Engineer: Our target is the bacterial UPF0235 protein FSW04_07975: MADLRVRLTPRGGRDAIGGWRDGVLQVRVAAPPVDGQANAALCRLLAKVVGVAPSRVTVVRGQGAREKVVRVDGLRAADVHERLPPG

The starting binder is a nanobody, numbered sequentially rather than by an antibody scheme: DVQLVESGGGLVQAGGSLRLSCAASGFTFSKYFMYWGRQAPGKGREWVSGIFGDGGIIAYASSVKGRFTISRDNAKNTLYLQMNNLKPEDTALYYCVKRDQPVEDPDYLGPIYYYWGQGTQVTVSS

The two are predicted to dock like this:
């Protein structure tokens, strides 16, 4: 399990992971910041990059904020970080 | 059998541009994330940029952001790296890298392997 600090940019054009800045993973999603759509897109994108089922990725803090904590379950923290851009 | 053949490297003056290519074979190219990595003399391997199977960009290393553009052509099984405003510190052996997990297998929890090509040399003179 890993908790990731994430800065999310909604309406950011194409979905992308922008790398790490000061220990915070920069992520862009096309989805708008309404009705949890941006958070859902964030979780799907991270699940895709890490290679886990979408249900294993949840926003655990900062649901309404641009900076969030996202939990990835089902893998050891070291394995999650190896599947992300290095920091 | 997986083959990754990089090309397009060379000697270039600072401020110049190069376009790297990677011809991929032995797998269904569009099903895999692809990356560029590099290794400068006397240093370890460094991740440069990654791209999803559908062409969405995963990330750029901070040292190349704004200067390098990753892209892919799934019809030609080719990965590209456009390198602009090259600097002497970009001098390195550049590798095409395949992540060994298909994008359509989201329940795979086994080990992830990275398959590295032979590399193409980029040398940037001042």

How does it sit on the target?

Analyst: It has no reliable predicted placement, so its contacts are unknown. All structures and outcomes here are computed, not measured, and real binding may differ.

Engineer: Evaluate R99Y+Y114S, in the binder's CDR3 loop: better binder, worse binder, or equivalent?

Analyst: A worse binder, by prediction. The mutant trades a positive charge for a ring at 99 and a ring for a small polar group at 114. Its placement is also uncertain, so contacts cannot explain the drop.

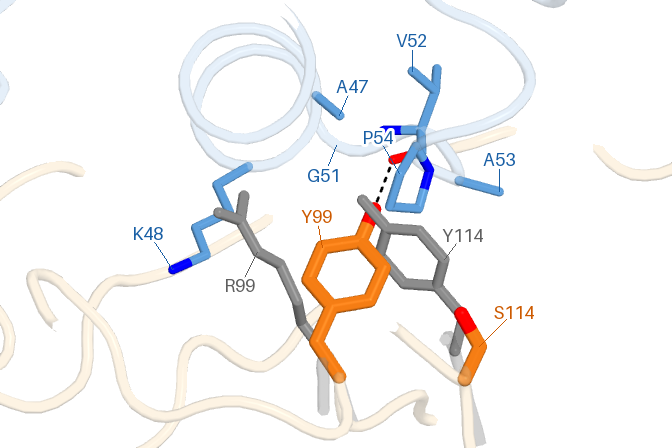
R99Y+Y114S by target K48, G51 and A53, with old side chains gray, new ones orange and target residues blue. Each close-up shows one of several predicted models, with close polar atoms joined by dashes; only those that persist from model to model count as bonds in the text.

Engineer: Does G56Q+R99E, in CDR2 and CDR3 of the starting design, cost us anything in binding?

Analyst: Yes, predicted binding falls. Adding a side chain at 56 and reversing the charge at 99 leaves the pose unresolved and the cause unclear.

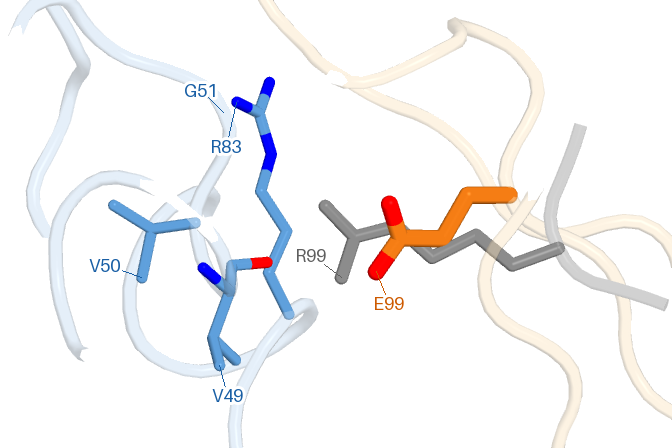
R99E with target V49, V50, G51 and R83.

Engineer: Is F29I+P106E, in CDR1 and CDR3, an upgrade or a downgrade on the start?

Analyst: A large predicted upgrade, and it becomes the current lead. A defined pose appears, with the backbone of binder E106 hydrogen bonding to that of target A53. Proline lacks an amide hydrogen and restricts the backbone, so removing it may permit this pairing. Binder I29 makes no consistent contact but could contribute indirectly.

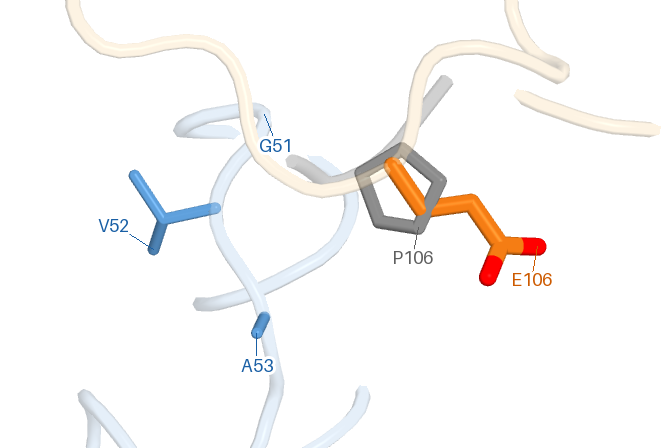
P106E with target G51, V52 and A53.

Engineer: In that lead, binder I57 rests against target L45 and K48, and binder G110 hydrogen bonds through its backbone to target R83. Can I57F+G110Q be regarded as beneficial?

Analyst: No, it is predicted to be strongly detrimental. The mutant has no dependable placement. Phenylalanine may be too bulky against the target helix, or the loop may need glycine's flexibility to reach target R83.

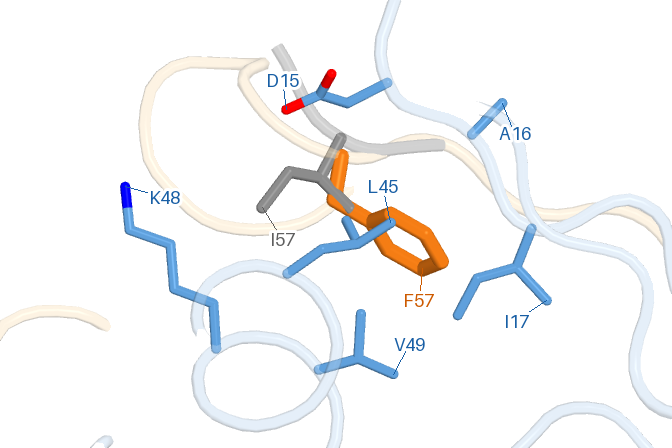
I57F with target I17, L45, K48 and V49.

Engineer: Binder I58 touches target R14 and pairs backbones with I17, while binder L109 lies against target R56, G74 and L75. Up, down, or flat: how does I58H+L109E affect binding?

Analyst: Sharply down in the prediction, with the pose now uncertain. Burying a carboxylate where leucine meets target L75 could be costly, though the histidine may share the blame.

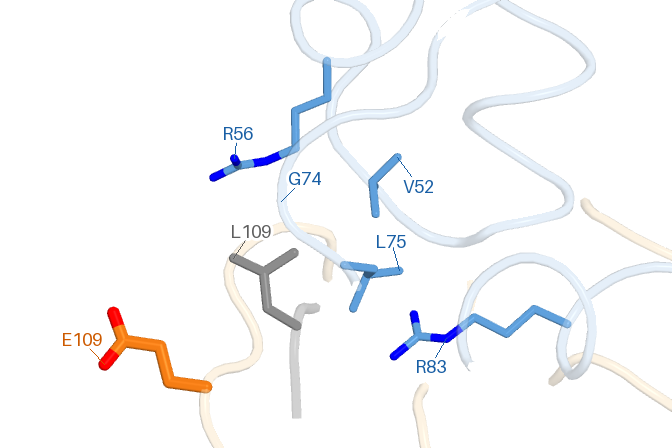
L109E with target R56, G74 and L75.

Engineer: Binder G56 grazes target R14 and D15, and binder G110 has its backbone bond to target R83. Is G56D+G110N better, worse, or equivalent?

Analyst: A much worse binder is expected, and no clear pose emerges. Aspartate might be repelled by target D15, and position 110 may again resist a side chain. Neither effect is isolated.

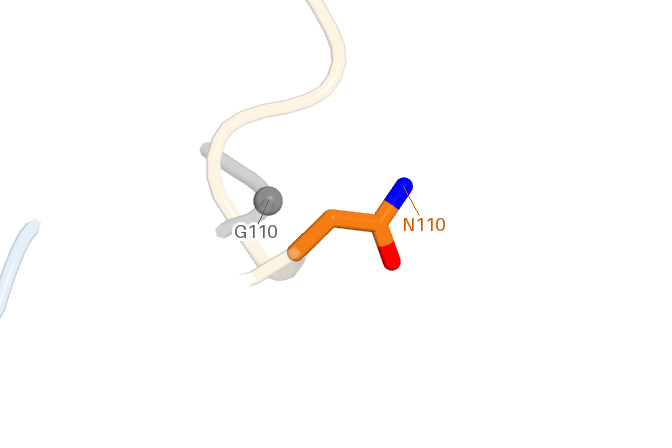
Close-up of the binder's G110N replacement.

Engineer: Binder E104 has no stable target contact, and binder I112 leans on target R83. Does E104D+I112L cost us anything?

Analyst: No, it gains predicted binding and becomes the current lead. Binder D104 still has no partner, and L112 keeps target R83. Elsewhere, binder F52 gains target P85, binder D54 forms a salt bridge with target K48, and binder I57 reaches target I17. Binder I58 releases target R14, and binder A59 and Y60 give up contacts with target I17. These conservative replacements may subtly reseat CDR2, but neither can be credited alone.

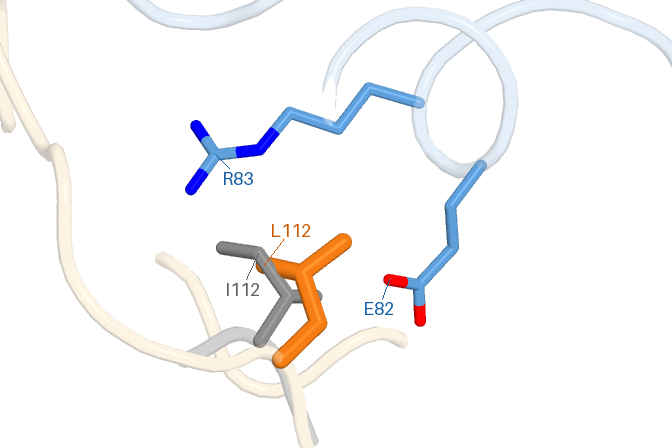
I112L with target E82 and R83.

Engineer: Binder F52 now covers target V49 and P85, and binder I57 meets target I17, L45, K48 and V49. Is F52N+I57S an upgrade or a downgrade?

Analyst: A steep predicted downgrade, without a trustworthy pose. Smaller polar side chains probably cannot cover this largely hydrophobic patch as phenylalanine and isoleucine do.

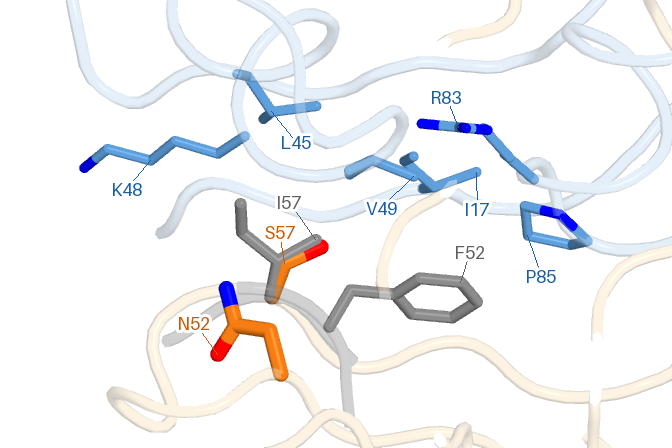
F52N+I57S with target L45, K48, V49 and P85.

Engineer: Binder D54 pairs with target K48, and the backbone of binder Y108 bonds to target G51 and R83. Is D54T+Y108Q beneficial for engagement?

Analyst: No, it is highly detrimental as modelled. Binder Q108 keeps both backbone bonds, but neutral T54 loses the salt bridge. Binder F52 leaves target P85 and binder I57 leaves target I17 and V49, while binder I58 and A59 engage target I17. That suggests the lost charge matters, though the tyrosine may too.

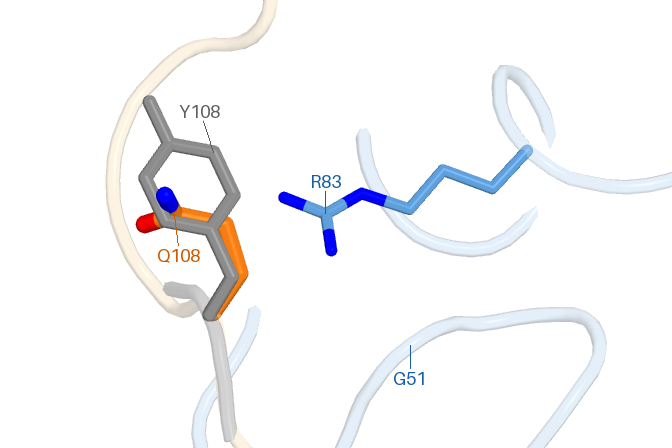
Y108Q with target G51 and R83.

Engineer: Binder L112 sits against target R83, and binder Y114 hydrogen bonds to target E82. Up, down, or flat for L112I+Y114N?

Analyst: Down, by prediction. Binder I112 still meets target R83, but binder N114 has no lasting contact, and binder R99 loses its bond to the backbone of target V50. Asparagine is probably too short to reach target E82, although reverting 112 could also contribute.

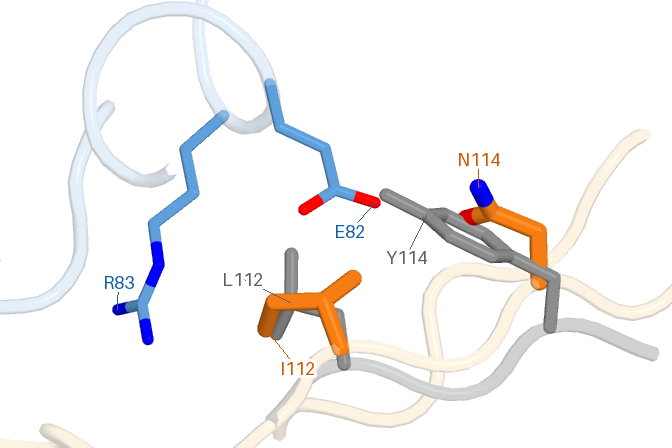
L112I+Y114N with target E82 and R83.

Engineer: Binder I58 now only brushes target R14, A16 and I17, and binder Y113 has no regular partner. Evaluate I58M+Y113R: better, worse, or equivalent?

Analyst: A better binder in the prediction, and now the current lead. Binder M58 skims target I17, and binder R113 has no firm contact. Binder E106 gains packing against target V52 and A53, while binder F33 and R99 lose contacts with target V49, and binder I57 with target I17. The closer fit at 106 may help, but the replaced residues' own contacts do not explain the gain.

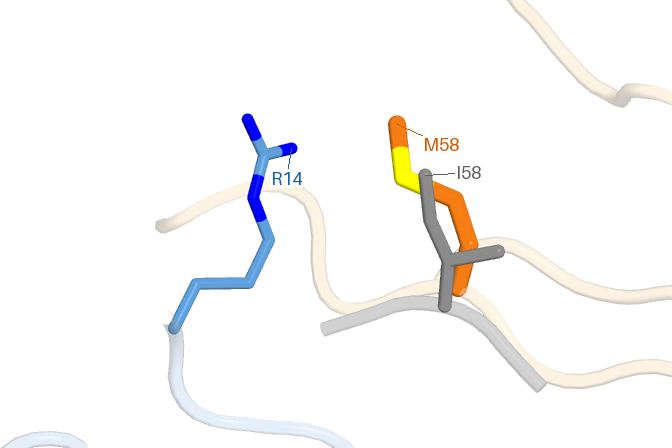
I58M with target R14.

Engineer: Neither Y35 nor G56 of this binder consistently touches the target. Does Y35V+G56S cost us anything?

Analyst: Yes, a great deal of predicted binding. Binder S56 lightly touches target R14, D15 and K48, and the pose shifts. Binder M58 engages target R14 and I17, but binder F52, I57 and K65 lose target P85, V49 and G18, respectively. Serine may displace CDR2, or the tyrosine may support the binding surface from within the nanobody.

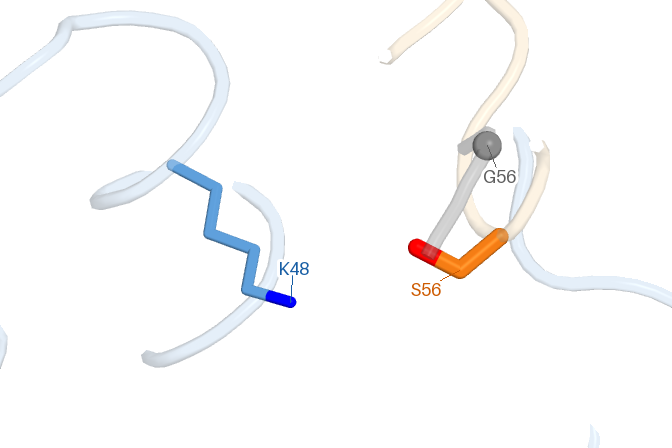
G56S with target K48.

Engineer: Binder G53 just reaches target K48. Paired with the same replacement at 35, is Y35V+G53S an upgrade or a downgrade?

Analyst: A major computed downgrade. Neither new residue holds a contact. Binder M58 and Y60 pair backbones with target I17, while binder F52, I57 and K65 lose the same partners as before. The repetition makes Y35V a suspect, but both mutants also replace a CDR2 glycine.

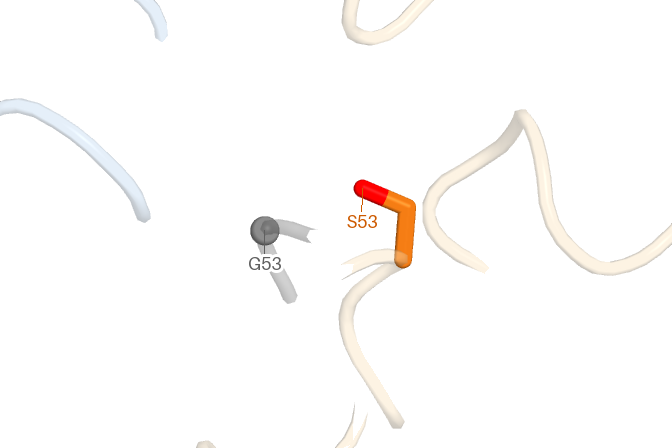
Close-up of the binder's G53S replacement.

Engineer: Binder R99 bonds to the backbones of target V50 and R83, and lies against that arginine despite their like charges. Binder Y114 bonds to target E82. Can R99N+Y114V be regarded as beneficial?

Analyst: No, it is expected to be very detrimental, and the placement becomes unreliable. Asparagine likely lacks the reach for arginine's bonds, and valine has no hydroxyl to offer target E82.

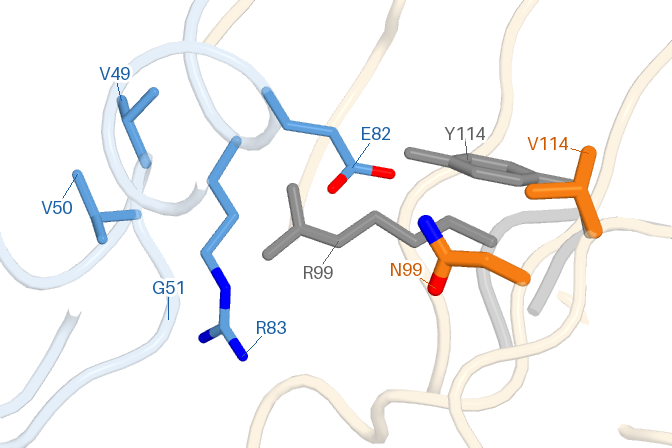
R99N+Y114V with target V50, E82 and R83.

Engineer: Binder F33 is in faint contact with target K48, V49 and G51, and the backbone of binder G110 bonds to target R83. Up, down, or flat for F33I+G110K?

Analyst: Far down, as predicted. Binder I33 still grazes target K48 and V49, but binder K110 only brushes target R83, without the bond. The pose moves, and binder F52, I57 and K65 again lose contacts. Glutamine, asparagine and lysine at 110 all accompany large losses, suggesting a need for glycine, though none is tested alone.

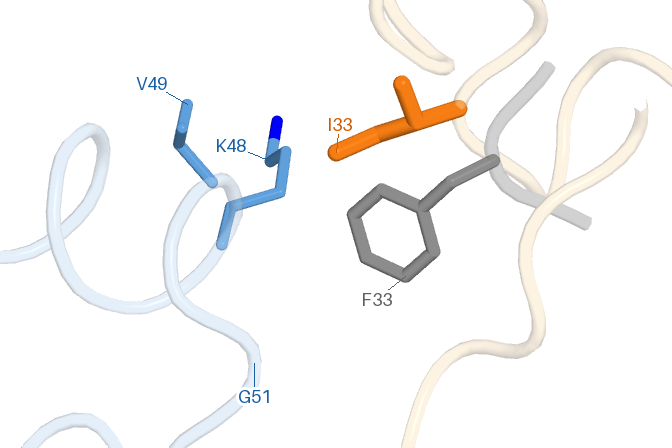
F33I with target K48, V49 and G51.

Engineer: Binder F33 has those light contacts, and F52 spans target V49 and P85. Evaluate F33W+F52W: better, worse, or equivalent?

Analyst: A far worse binder, as modelled. Binder W33 bonds to the backbone of target K48 and presses on V49. However, binder W52 moves onto target K48, and the salt bridge from binder D54 disappears. The larger rings seem to make new contacts at the expense of more useful ones.

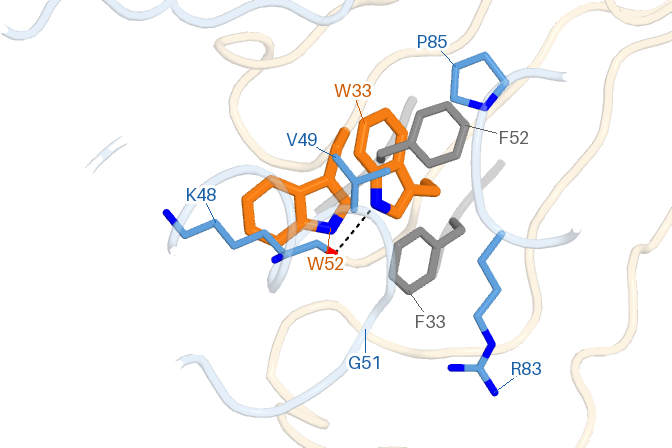
F33W+F52W with target K48, V49 and P85.

Engineer: Binder F52 rests on target V49 and P85, and binder I57 on target L45, K48 and V49. Does F52W+I57R cost us anything?

Analyst: Yes, predicted binding drops heavily, and no settled pose remains. Tryptophan may fit the patch poorly, while arginine would bring charge onto a hydrophobic surface beside the target's positive K48.

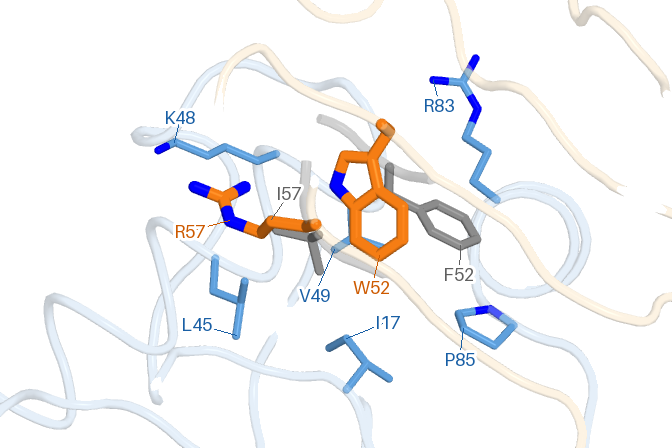
F52W+I57R with target L45, K48, V49 and P85.

Engineer: Which design comes out best overall?

Analyst: The one carrying F29I+I58M+E104D+P106E+I112L+Y113R. It has a confidently modelled interface and is predicted to bind far better than the start: DVQLVESGGGLVQAGGSLRLSCAASGFTISKYFMYWGRQAPGKGREWVSGIFGDGGIMAYASSVKGRFTISRDNAKNTLYLQMNNLKPEDTALYYCVKRDQPVDDEDYLGPLRYYWGQGTQVTVSS

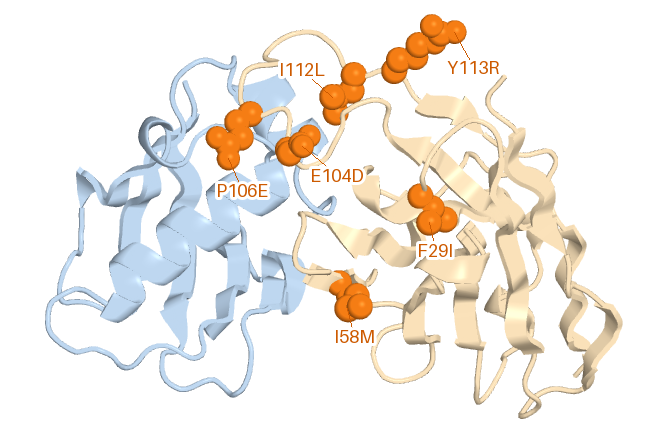
The final complex, with the target pale blue, the binder pale orange and side chains that differ from the start as orange spheres.

Engineer: What does this target want from a binder?

Analyst: The replacements come in pairs, so preferences at single positions are inferences. In CDR2, the predictions favor well-fitted hydrophobic side chains, F52 and I57, over target L45, V49 and P85, plus an acid at binder 54 for target K48. From the framework, W47 covers target P85 and P86, and binder K65 bonds to the backbone of target G18.

In CDR3 they favor backbone hydrogen bonding, with glutamate rather than proline at 106 against target A53, and binder Y108 and G110 holding target R83. Leucine suits binder 109, against target G74 and L75, and binder 112, against target E82 and R83. Long hydrogen bond donors, binder R99 and Y114, reach the target backbone and target E82, respectively.

The predictions disfavor polar or oversized residues at binder 52 and 57, charge at 109, losing the acid at 54, shortening 99 or 114, and any side chain at 110. They also favor keeping binder F33, Y35, G53 and G56, which hardly touch the target but may position the residues that do.